The target is the antitoxin Xre/MbcA/ParS-like toxin-binding domain-containing protein from an unclassified Mesorhizobium.

Target sequence: MTLTTTESALRLERISTMANRVFGNHEKAQRWLRKRSRVLNDAPIDLLQSATGATLVEEELNRIGYGIVV

Starting nanobody (VHH) binder, numbered sequentially: EVQLVESGGGLVQPGRSLTLSCAASGFTFSNYVMGWYRQAPGKQRELVALIWDGLELYADSVKGRFTISRDNAKNSIYLQMNSLRPEDTALYYCAKFGRDDGNPTGPLYEYWGQGTQVTVSS

Predicted complex (target, then binder):
């Protein structure tokens, strides 16, 4: 399925909001999104350009949220 | 009313740089995802870069060459385009996405400027 122009914007906003909730701190969420993740093998922000990459980021945030290690 | 006005396009040689500007009005500037999209002849409009809450997202084809930025004092976003290639030739649009001010559960809207032409040719 081809992504629409709006979906990229929605994805960025949604995943930013989700990260803020998971980490409970805006600056921590920002750092996580920008820093290369060993699990994702890329910076999470860089994966958001595609639906597949965004799904990987969401799944990782869900895993962090359920198994809170911070 | 939302207004987005792009400028800074032109004809340049491969390998050169340009800076695009987008002046915005009619909304609380910092509350919305904004970005740059481009459309080459015969192709669909495609993402170039988005900026939200200090985060920058880039298409793979421009990563490392283009930089999006925001200046809240001037209600403007910018696109610094370095190492331009012929395949960067396109009409570049400024865009604003989000729900209207004061309606956080309302419909999502997208607003577009008229575009500024960038042509990269020998």
């Amino acid at each position: 399925m081809t992504l629409t122009t709006t979906e990229s914007a929605l994805r960025l906003e949604r995943i930013s909001t989700m990260a803020n909730r998971v980490f409970g701190n805006h600056e921590k969420a920002q750092r996580w999104l920008r820093k290369r993740s060993r699990v994702l093998n890329d910076a999470p922000i860089d994966l958001l350009q595609s639906a597949t990459g965004a799904t990987l980021v969401e799944e990782e945030l869900n895993r962090i949220g359920y198994g809170i290690v911070v | 009313e939302v207004q987005l006005v792009e400028s800074g396009g032109g004809l340049v040689q491969p390998g050169r740089s340009l800076t695009l500007s987008c002046a915005a009005s009619g909304f609380t500037f910092s509350n919305y995802v904004m970005g740059w999209y481009r459309q080459a002849p015969g192709k669909q409009r495609e993402l170039v870069a988005l900026i939200w809450d200090g985060l920058e997202l880039y298409a793979d084809s421009v990563k490392g060459r283009f930089t999006i930025s925001r200046d809240n004092a001037k209600n403007s976003i910018y696109l610094q385009m370095n190492s331009l290639r012929p395949e960067d030739t396109a009409l570049y649009y400024c865009a604003k996405f989000g729900r209207d001010d004061g309606n956080p559960t309302g419909p999502l809207y997208e607003y577009w400027g008229q575009g500024t032409q960038v042509t990269v040719s020998s």

All structures and changes in binding described here were predicted by computation, and none was checked by measurement.

## Mutant 1: V33->I + E56->K + D101->P

Once the binder acquired V33->I + E56->K + D101->P, the complex was predicted to be more stable than with the starting design. In CDR1, I33 lay against target A9 as valine had, with slightly more nonpolar surface. Position 56 in CDR2 only grazed target I45 with either charge, and position 101 in CDR3 had no lasting contact before or after.

Elsewhere, binder R45 met target T5, binder W52 reached target S16, and binder D53 exchanged its packing against target H26 for a hydrogen bond to target Q30. Binder L55 lost target L12. The gain could not be assigned to any one substitution, and all three were carried forward as the working design.

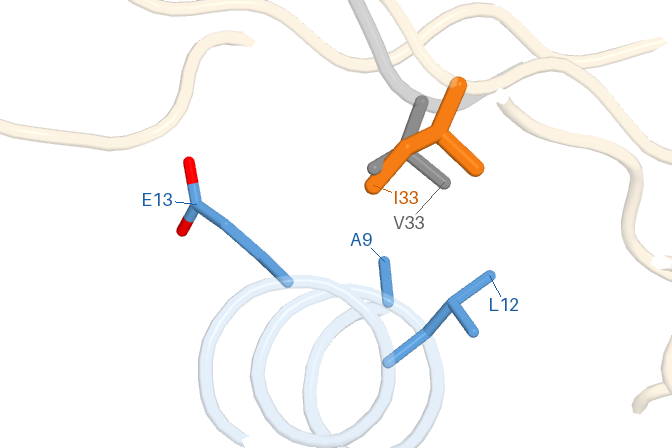
V33->I is shown near target A9, L12 and E13, with the old side chain in gray, the new one in orange and target residues in blue. These views use one predicted model apiece and draw its polar contacts as dashes; the text goes by what most predictions agree on, which may be fewer bonds.

## Mutant 2: L55->D

After L55->D, the predicted affinity was far lower than that of the working design. This CDR2 leucine had nestled among target Q30, L33, R34 and I45, and with aspartate the binder could not be placed reliably. Although target R34 offered an opposite charge, burying a short carboxylate beside target L33 and I45 probably cost more than any pairing could repay. Leucine stayed.

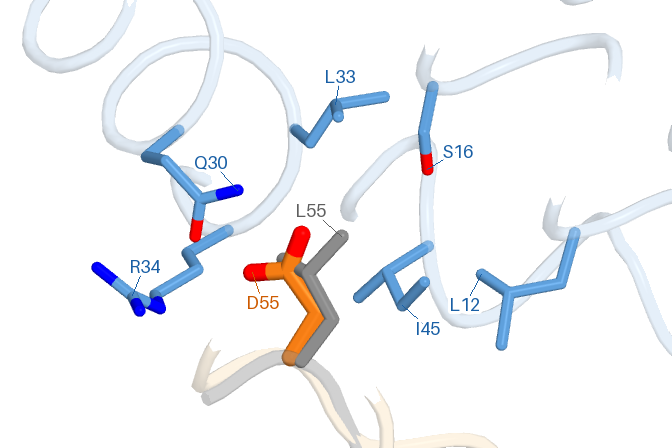
L55->D is overlaid on the earlier design's pose, among target Q30, L33, R34 and I45.

## Mutant 3: K56->L

The K56->L mutant seemed, in the prediction, to bind about as strongly as the working design. Leucine only brushed target I45, as lysine had, while the neighboring binder L55 regained target L12. Position 56 apparently lay too near the rim for the choice between a charged and a nonpolar side chain to matter. K56 was retained.

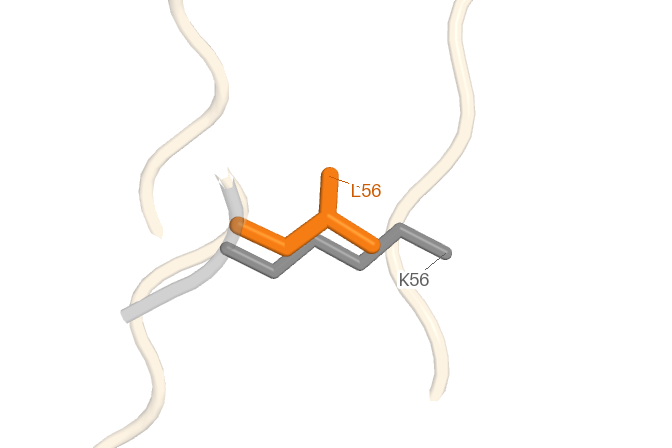
K56->L is shown with no target residue close enough to draw.

## Mutant 4: W52->I + L55->E + E110->Y

In the presence of W52->I + L55->E + E110->Y, modelled binding appeared greatly diminished, and the set was dropped. Binder W52 in CDR2 had covered target L12, E13 and S16, and binder E110 in CDR3 had rested on target T6. No dependable pose emerged to show new contacts. Another acid at binder position 55, facing target L33 and I45, was a likely culprit given mutant 2, though the other substitutions may have contributed.

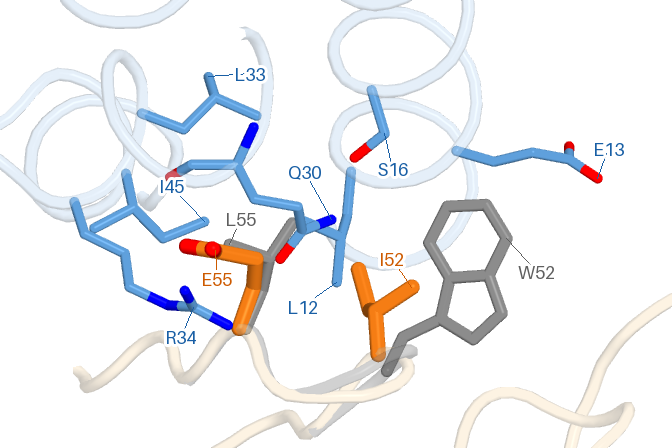
L55->E and W52->I are overlaid on the earlier pose, near target L12, E13, S16, L33 and I45.

## Mutant 5: G54->W + L57->S + L108->Y

Judged against the working design, G54->W + L57->S + L108->Y conferred much weaker predicted binding and was not kept. In CDR2, G54 had skimmed target R34 and L57 had lain on target L48 and Q49. In CDR3, L108 had met target L10. The mutant's placement was too uncertain to interpret. Tryptophan could have strained a turn suited to glycine, serine could have given up nonpolar packing, or tyrosine could have crowded its site, and these possibilities were not separated.

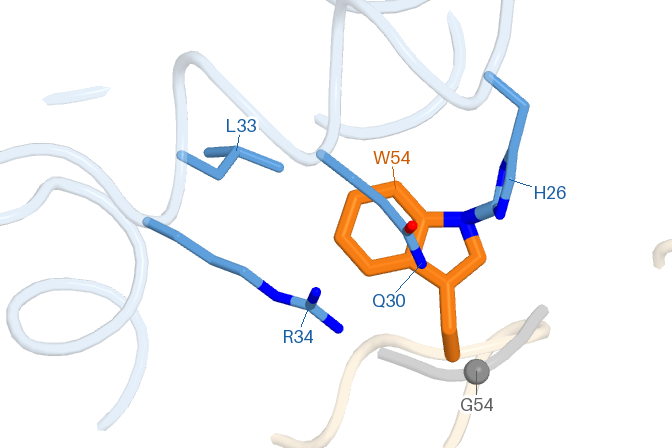
G54->W is shown with target H26, Q30, L33 and R34.

## Mutant 6: L50->E + R99->Y + L108->H

Together, L50->E + R99->Y + L108->H were predicted to make the binder bind far worse, so the working design stood. Binder L50 in CDR2 had sat on target S8, A9 and L12. In CDR3, R99 had formed a salt bridge with target E13, and L108 had touched target L10. The mutant yielded no trustworthy pose. It replaced nonpolar contact residues with polar ones and removed a complementary charge, any of which might have hurt.

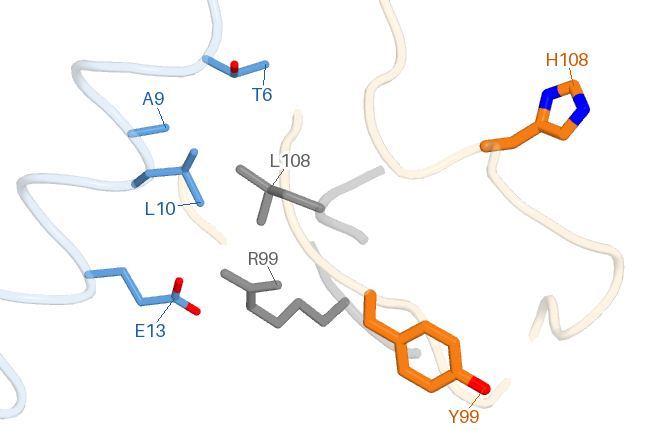
R99->Y and L108->H are superimposed on the earlier pose, beside target T6, A9, L10 and E13.

## Mutant 7: L55->W

With the binder carrying L55->W, the complex was expected to be much less stable than that of the working design. No reliable arrangement replaced leucine's fit among target Q30, L33, R34 and I45. Hydrophobicity alone was evidently not enough, and the broad, rigid indole was probably too large for the space. Taken with the aspartate result, this suggested a site selective for both size and polarity. L55 was kept.

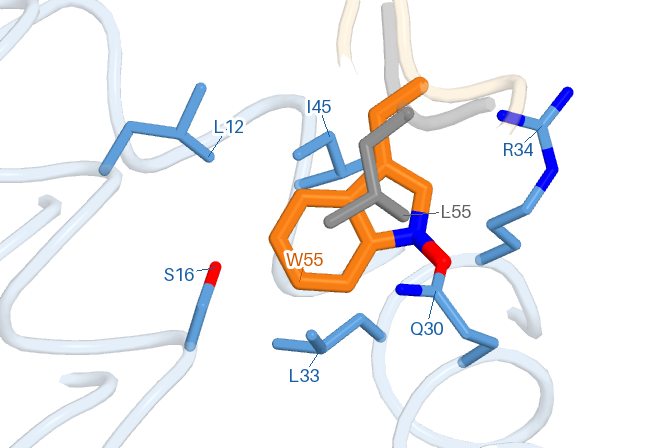
L55->W is shown among target L12, S16, Q30, L33, R34 and I45.

## Mutant 8: L108->N

Following L108->N, the computed affinity was lower, and the working design was left as it was. Asparagine still lay against target L10, while binder I33 gained contact with target E13 and binder E110 formed a hydrogen bond to target T6. These additions did not compensate, presumably because a polar amide was a poorer partner for the target's leucine than another leucine had been.

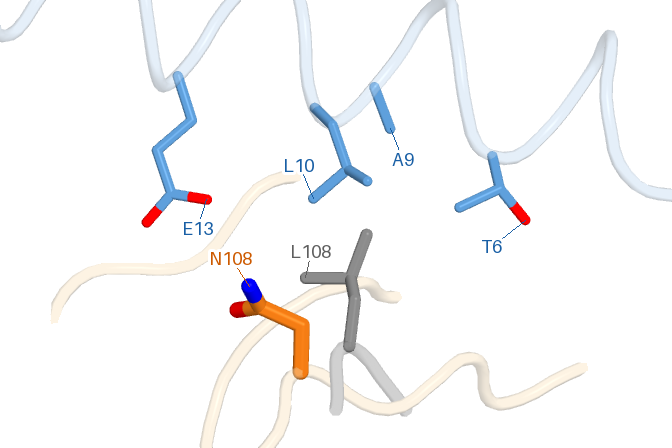
L108->N is shown beside target T6, A9, L10 and E13.

## Mutant 9: L50->D

The L50->D mutant seemed to bind far less strongly than the working design when modelled, and it was set aside. Leucine had covered target S8, A9 and L12 on one helical face, whereas the mutant could not be positioned with confidence. Aspartate would probably have had to shed its water against this uncharged patch. The result also made L50->E a plausible contributor to the loss in mutant 6.

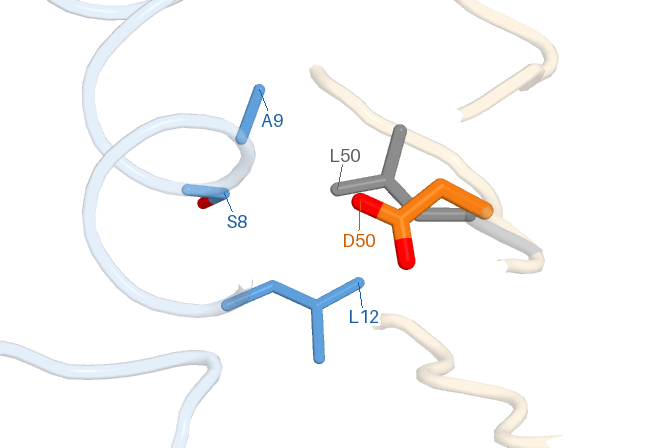
L50->D is laid onto the earlier pose, facing target S8, A9 and L12.

## Mutant 10: W52->L

With W52->L present, predicted binding appeared enhanced, and this mutant became the working design. The smaller CDR2 side chain kept target L12 but gave up target E13 and S16. Binder I33 now reached target L12 and E13, and the hydrogen bond to target Q30 passed from binder D53 to the backbone of binder G54. Removing the bulky ring may have let the neighboring residues settle more closely on the helix, outweighing the surface lost at position 52 itself.

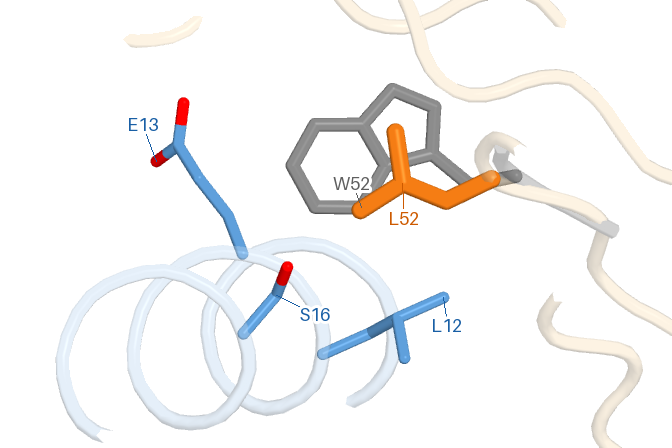
W52->L is shown against target L12, E13 and S16.

## Mutant 11: L50->N

Compared with the new working design, L50->N conferred sharply diminished predicted binding and was not adopted. Asparagine still touched target L12 and replaced leucine's packing on target S8 with a hydrogen bond. In the binder framework, Y37 moved its hydrogen bond from the backbone of target T5 to target S8, which binder L47 also met. Binder I33 lost target L12, and the backbone bond of binder G54 shifted from target Q30 to R34. Even a neutral polar residue thus fared badly here, suggesting that new hydrogen bonds could not replace nonpolar burial.

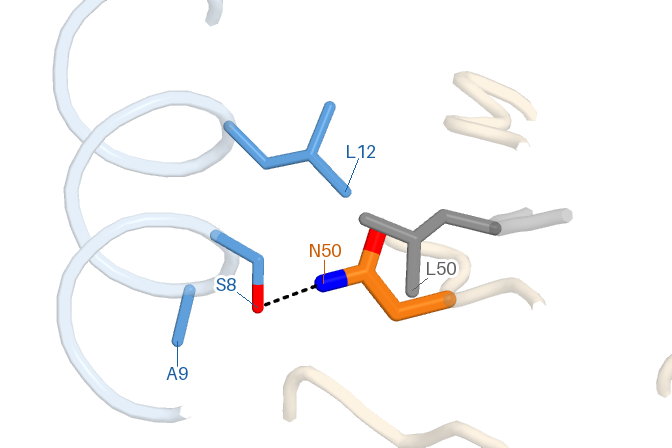
L50->N is shown with target S8, A9 and L12.

## Mutant 12: T105->G

By the prediction, T105->G made the binder bind essentially no differently from the working design. Neither threonine nor glycine at this CDR3 position held a persistent contact with the target, and the rest of the interface was unchanged. The side chain appeared dispensable, but its removal offered no advantage, so T105 remained.

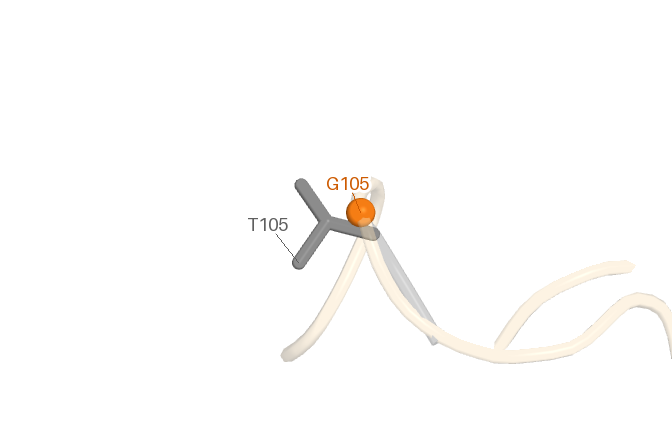
T105->G is shown with no target residue within drawing distance.

## Mutant 13: F29->V + D53->G + K56->I

When the binder took on F29->V + D53->G + K56->I, the complex was predicted to be less stable, and the working design was unchanged. Position 29 in CDR1 had no steady contact in either form, and I56 grazed target I45 as lysine had. Binder D53 had lightly touched target H26 and Q30, whereas glycine brushed only the latter. Binder I33 also lost target L12. Since position 56 had tolerated leucine, a CDR2 loop loosened by glycine was a reasonable suspect, although D53->G was not tested alone.

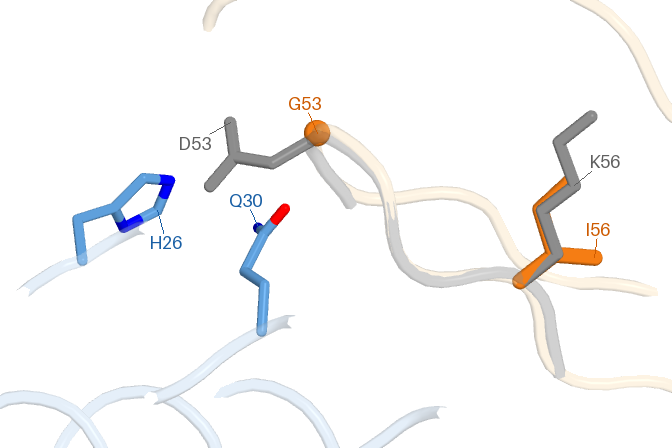
D53->G and K56->I are shown with target H26 and Q30.

## Mutant 14: F97->V

After F97->V, the computed affinity fell far below that of the working design. The CDR3 phenylalanine had pressed against target T6 and A9, but valine scarcely reached A9. The losses spread: binder I33 left target A9, binder R45 left target T5, and binder Y37 lost its hydrogen bond to the T5 backbone. The ring probably helped seat this end of the target helix against the nanobody, and it was retained.

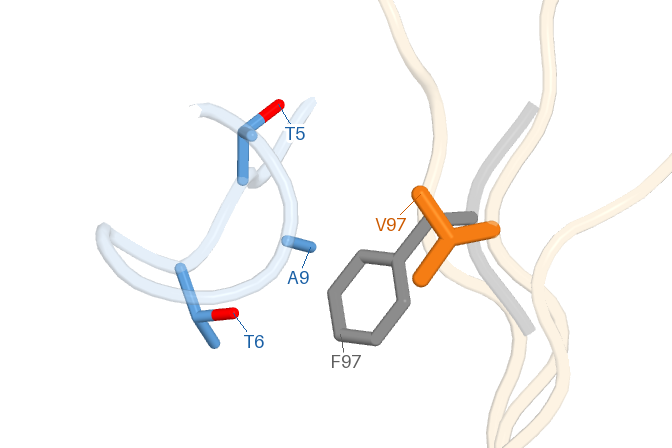
F97->V is shown beside target T5, T6 and A9.

## Mutant 15: F29->V

On its own, F29->V gave a mutant that was predicted to bind more strongly than the working design, and it was carried forward. Neither residue at this CDR1 position engaged the target steadily, and the only new contact was a hydrogen bond from binder E110 to target T5. An indirect effect on loop packing was possible, but the contacts did not reveal a mechanism. The result pointed to D53->G, K56->I or their combination with V29 as the trouble in mutant 13.

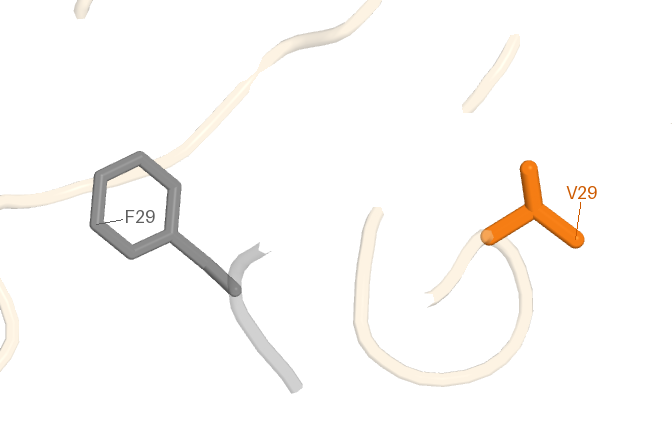
F29->V is shown with the old binder laid onto the new pose and no target residue near enough to draw.

## Mutant 16: F97->Y

In the presence of F97->Y, modelled binding appeared diminished relative to the updated working design. Tyrosine lay on target T6 and A9 just as phenylalanine had, so the contacts did not explain the loss. The added hydroxyl may have been crowded or buried without a partner. The penalty was milder than with valine, consistent with a site that favored a plain aromatic ring. F97 stayed.

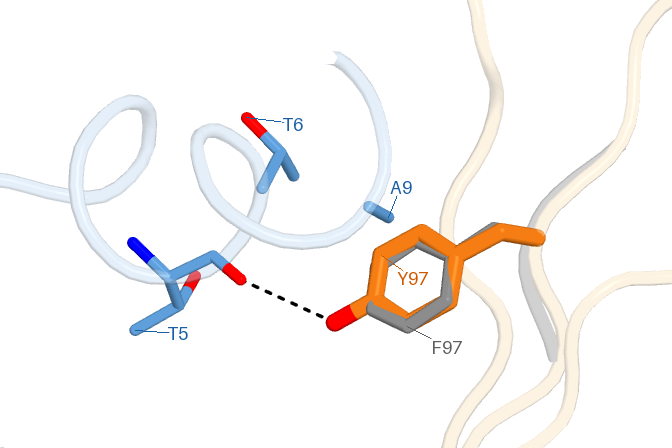
F97->Y is shown with target T5, T6 and A9.

## Mutant 17: T105->G

Judged against the working design, which now carried V29, T105->G conferred no appreciable change in predicted binding. Once again, neither residue made a lasting contact with the target. Agreement across both backgrounds supported the view that this CDR3 side chain contributed little, and threonine was left in place.

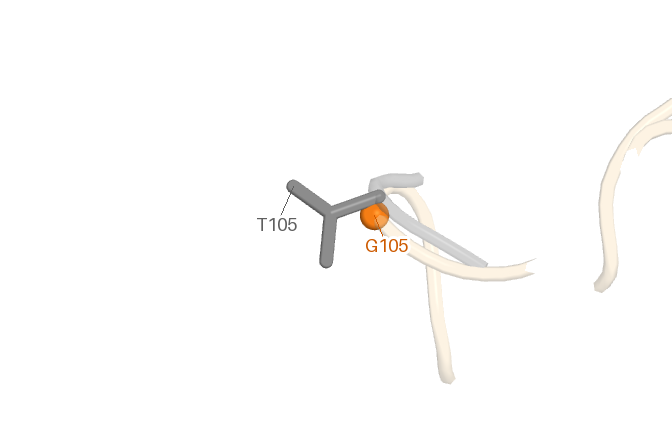
T105->G is shown without target residues, as none lies close enough.

## Mutant 18: G98->E

The substitution G98->E was computed to make the binder bind worse than the working design and was discarded. This CDR3 position had no stable target contact before or after, and no change elsewhere accounted for the result. Lying between binder F97 and R99, glycine may have allowed a backbone shape that served both. An added acid might also have weakened the loop's attraction to target E13.

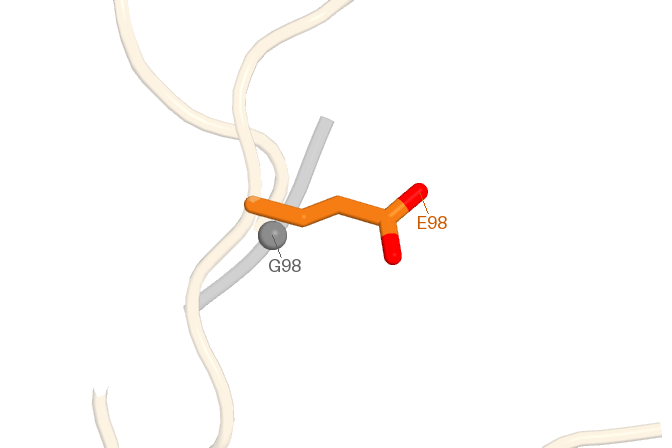
G98->E is shown with no target residue near enough to include.

## Mutant 19: L50->Q + L57->W + R99->Y

With the binder acquiring L50->Q + L57->W + R99->Y, the complex was expected to be far less stable, and the working design was kept. Binder L50 had covered target S8 and L12, binder L57 had fitted against target I45, L48 and Q49, and binder R99 had paired with target E13. No credible pose showed what replaced these contacts. Glutamine at position 50 echoed the earlier polar substitutions there, but extra bulk at 57 and the loss of the salt bridge could also have mattered.

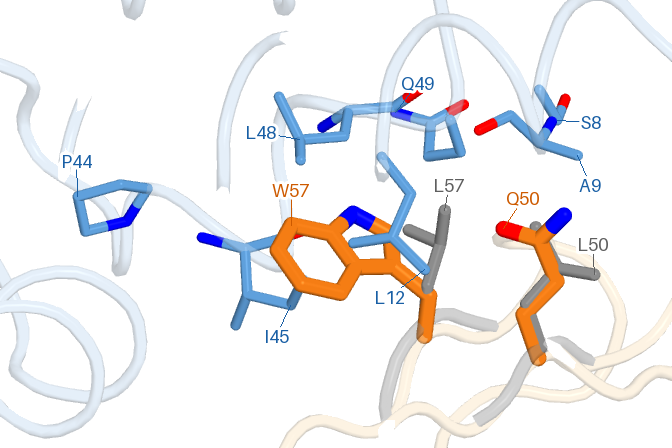
L57->W and L50->Q are overlaid on the earlier pose, near target S8, L12, I45, L48 and Q49.

## The best design and what the predictions favored

The best design carried F29->V + V33->I + W52->L + E56->K + D101->P. It was predicted to bind far better than the starting nanobody, and its interface was modelled with confidence.

Final sequence: EVQLVESGGGLVQPGRSLTLSCAASGFTVSNYIMGWYRQAPGKQRELVALILDGLKLYADSVKGRFTISRDNAKNSIYLQMNSLRPEDTALYYCAKFGRDPGNPTGPLYEYWGQGTQVTVSS

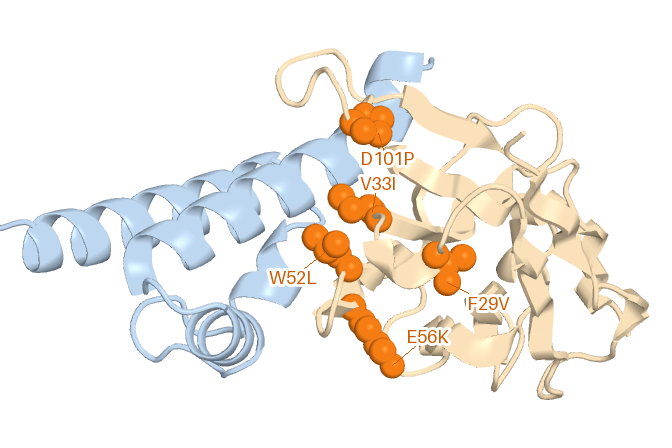
The whole final complex is shown with the target in pale blue, the binder in pale orange and the side chains that differ from the start as orange spheres.

The predictions favored closely fitted nonpolar side chains along the target helix spanning T5 to E13. Single substitutions supported binder F97 against target T6 and A9, binder L50 against target S8 and L12, binder L52 against target L12, and binder L108 against target A9 and L10. They also supported binder L55 in the adjoining site formed by target Q30, L33 and I45. Binder I33 on target A9 and E13, and binder L57 on target I45, L48 and Q49, extended this surface, though neither was varied alone.

Polar contacts surrounded this core, with their individual worth untested. Binder R99 and K63 formed salt bridges with target E13 and D46, respectively, and the backbone of binder G54 bonded to target Q30. Target T5 formed hydrogen bonds with binder Y37 and E110 while resting against binder R45 and W112.

On the binder, the predictions argued against polar or acidic residues at 50, an acid at 55, tryptophan in place of leucine at 52 or 55, a polar amide at 108, and shrinking or hydroxylating the ring at 97. Away from the main contacts, they preferred valine to phenylalanine at 29 and glycine to glutamate at 98, and were indifferent to the single substitutions tried at 56 and 105. Above all, they favored a core of leucine-sized hydrophobic side chains and an unmodified phenylalanine, with charges kept at its edge.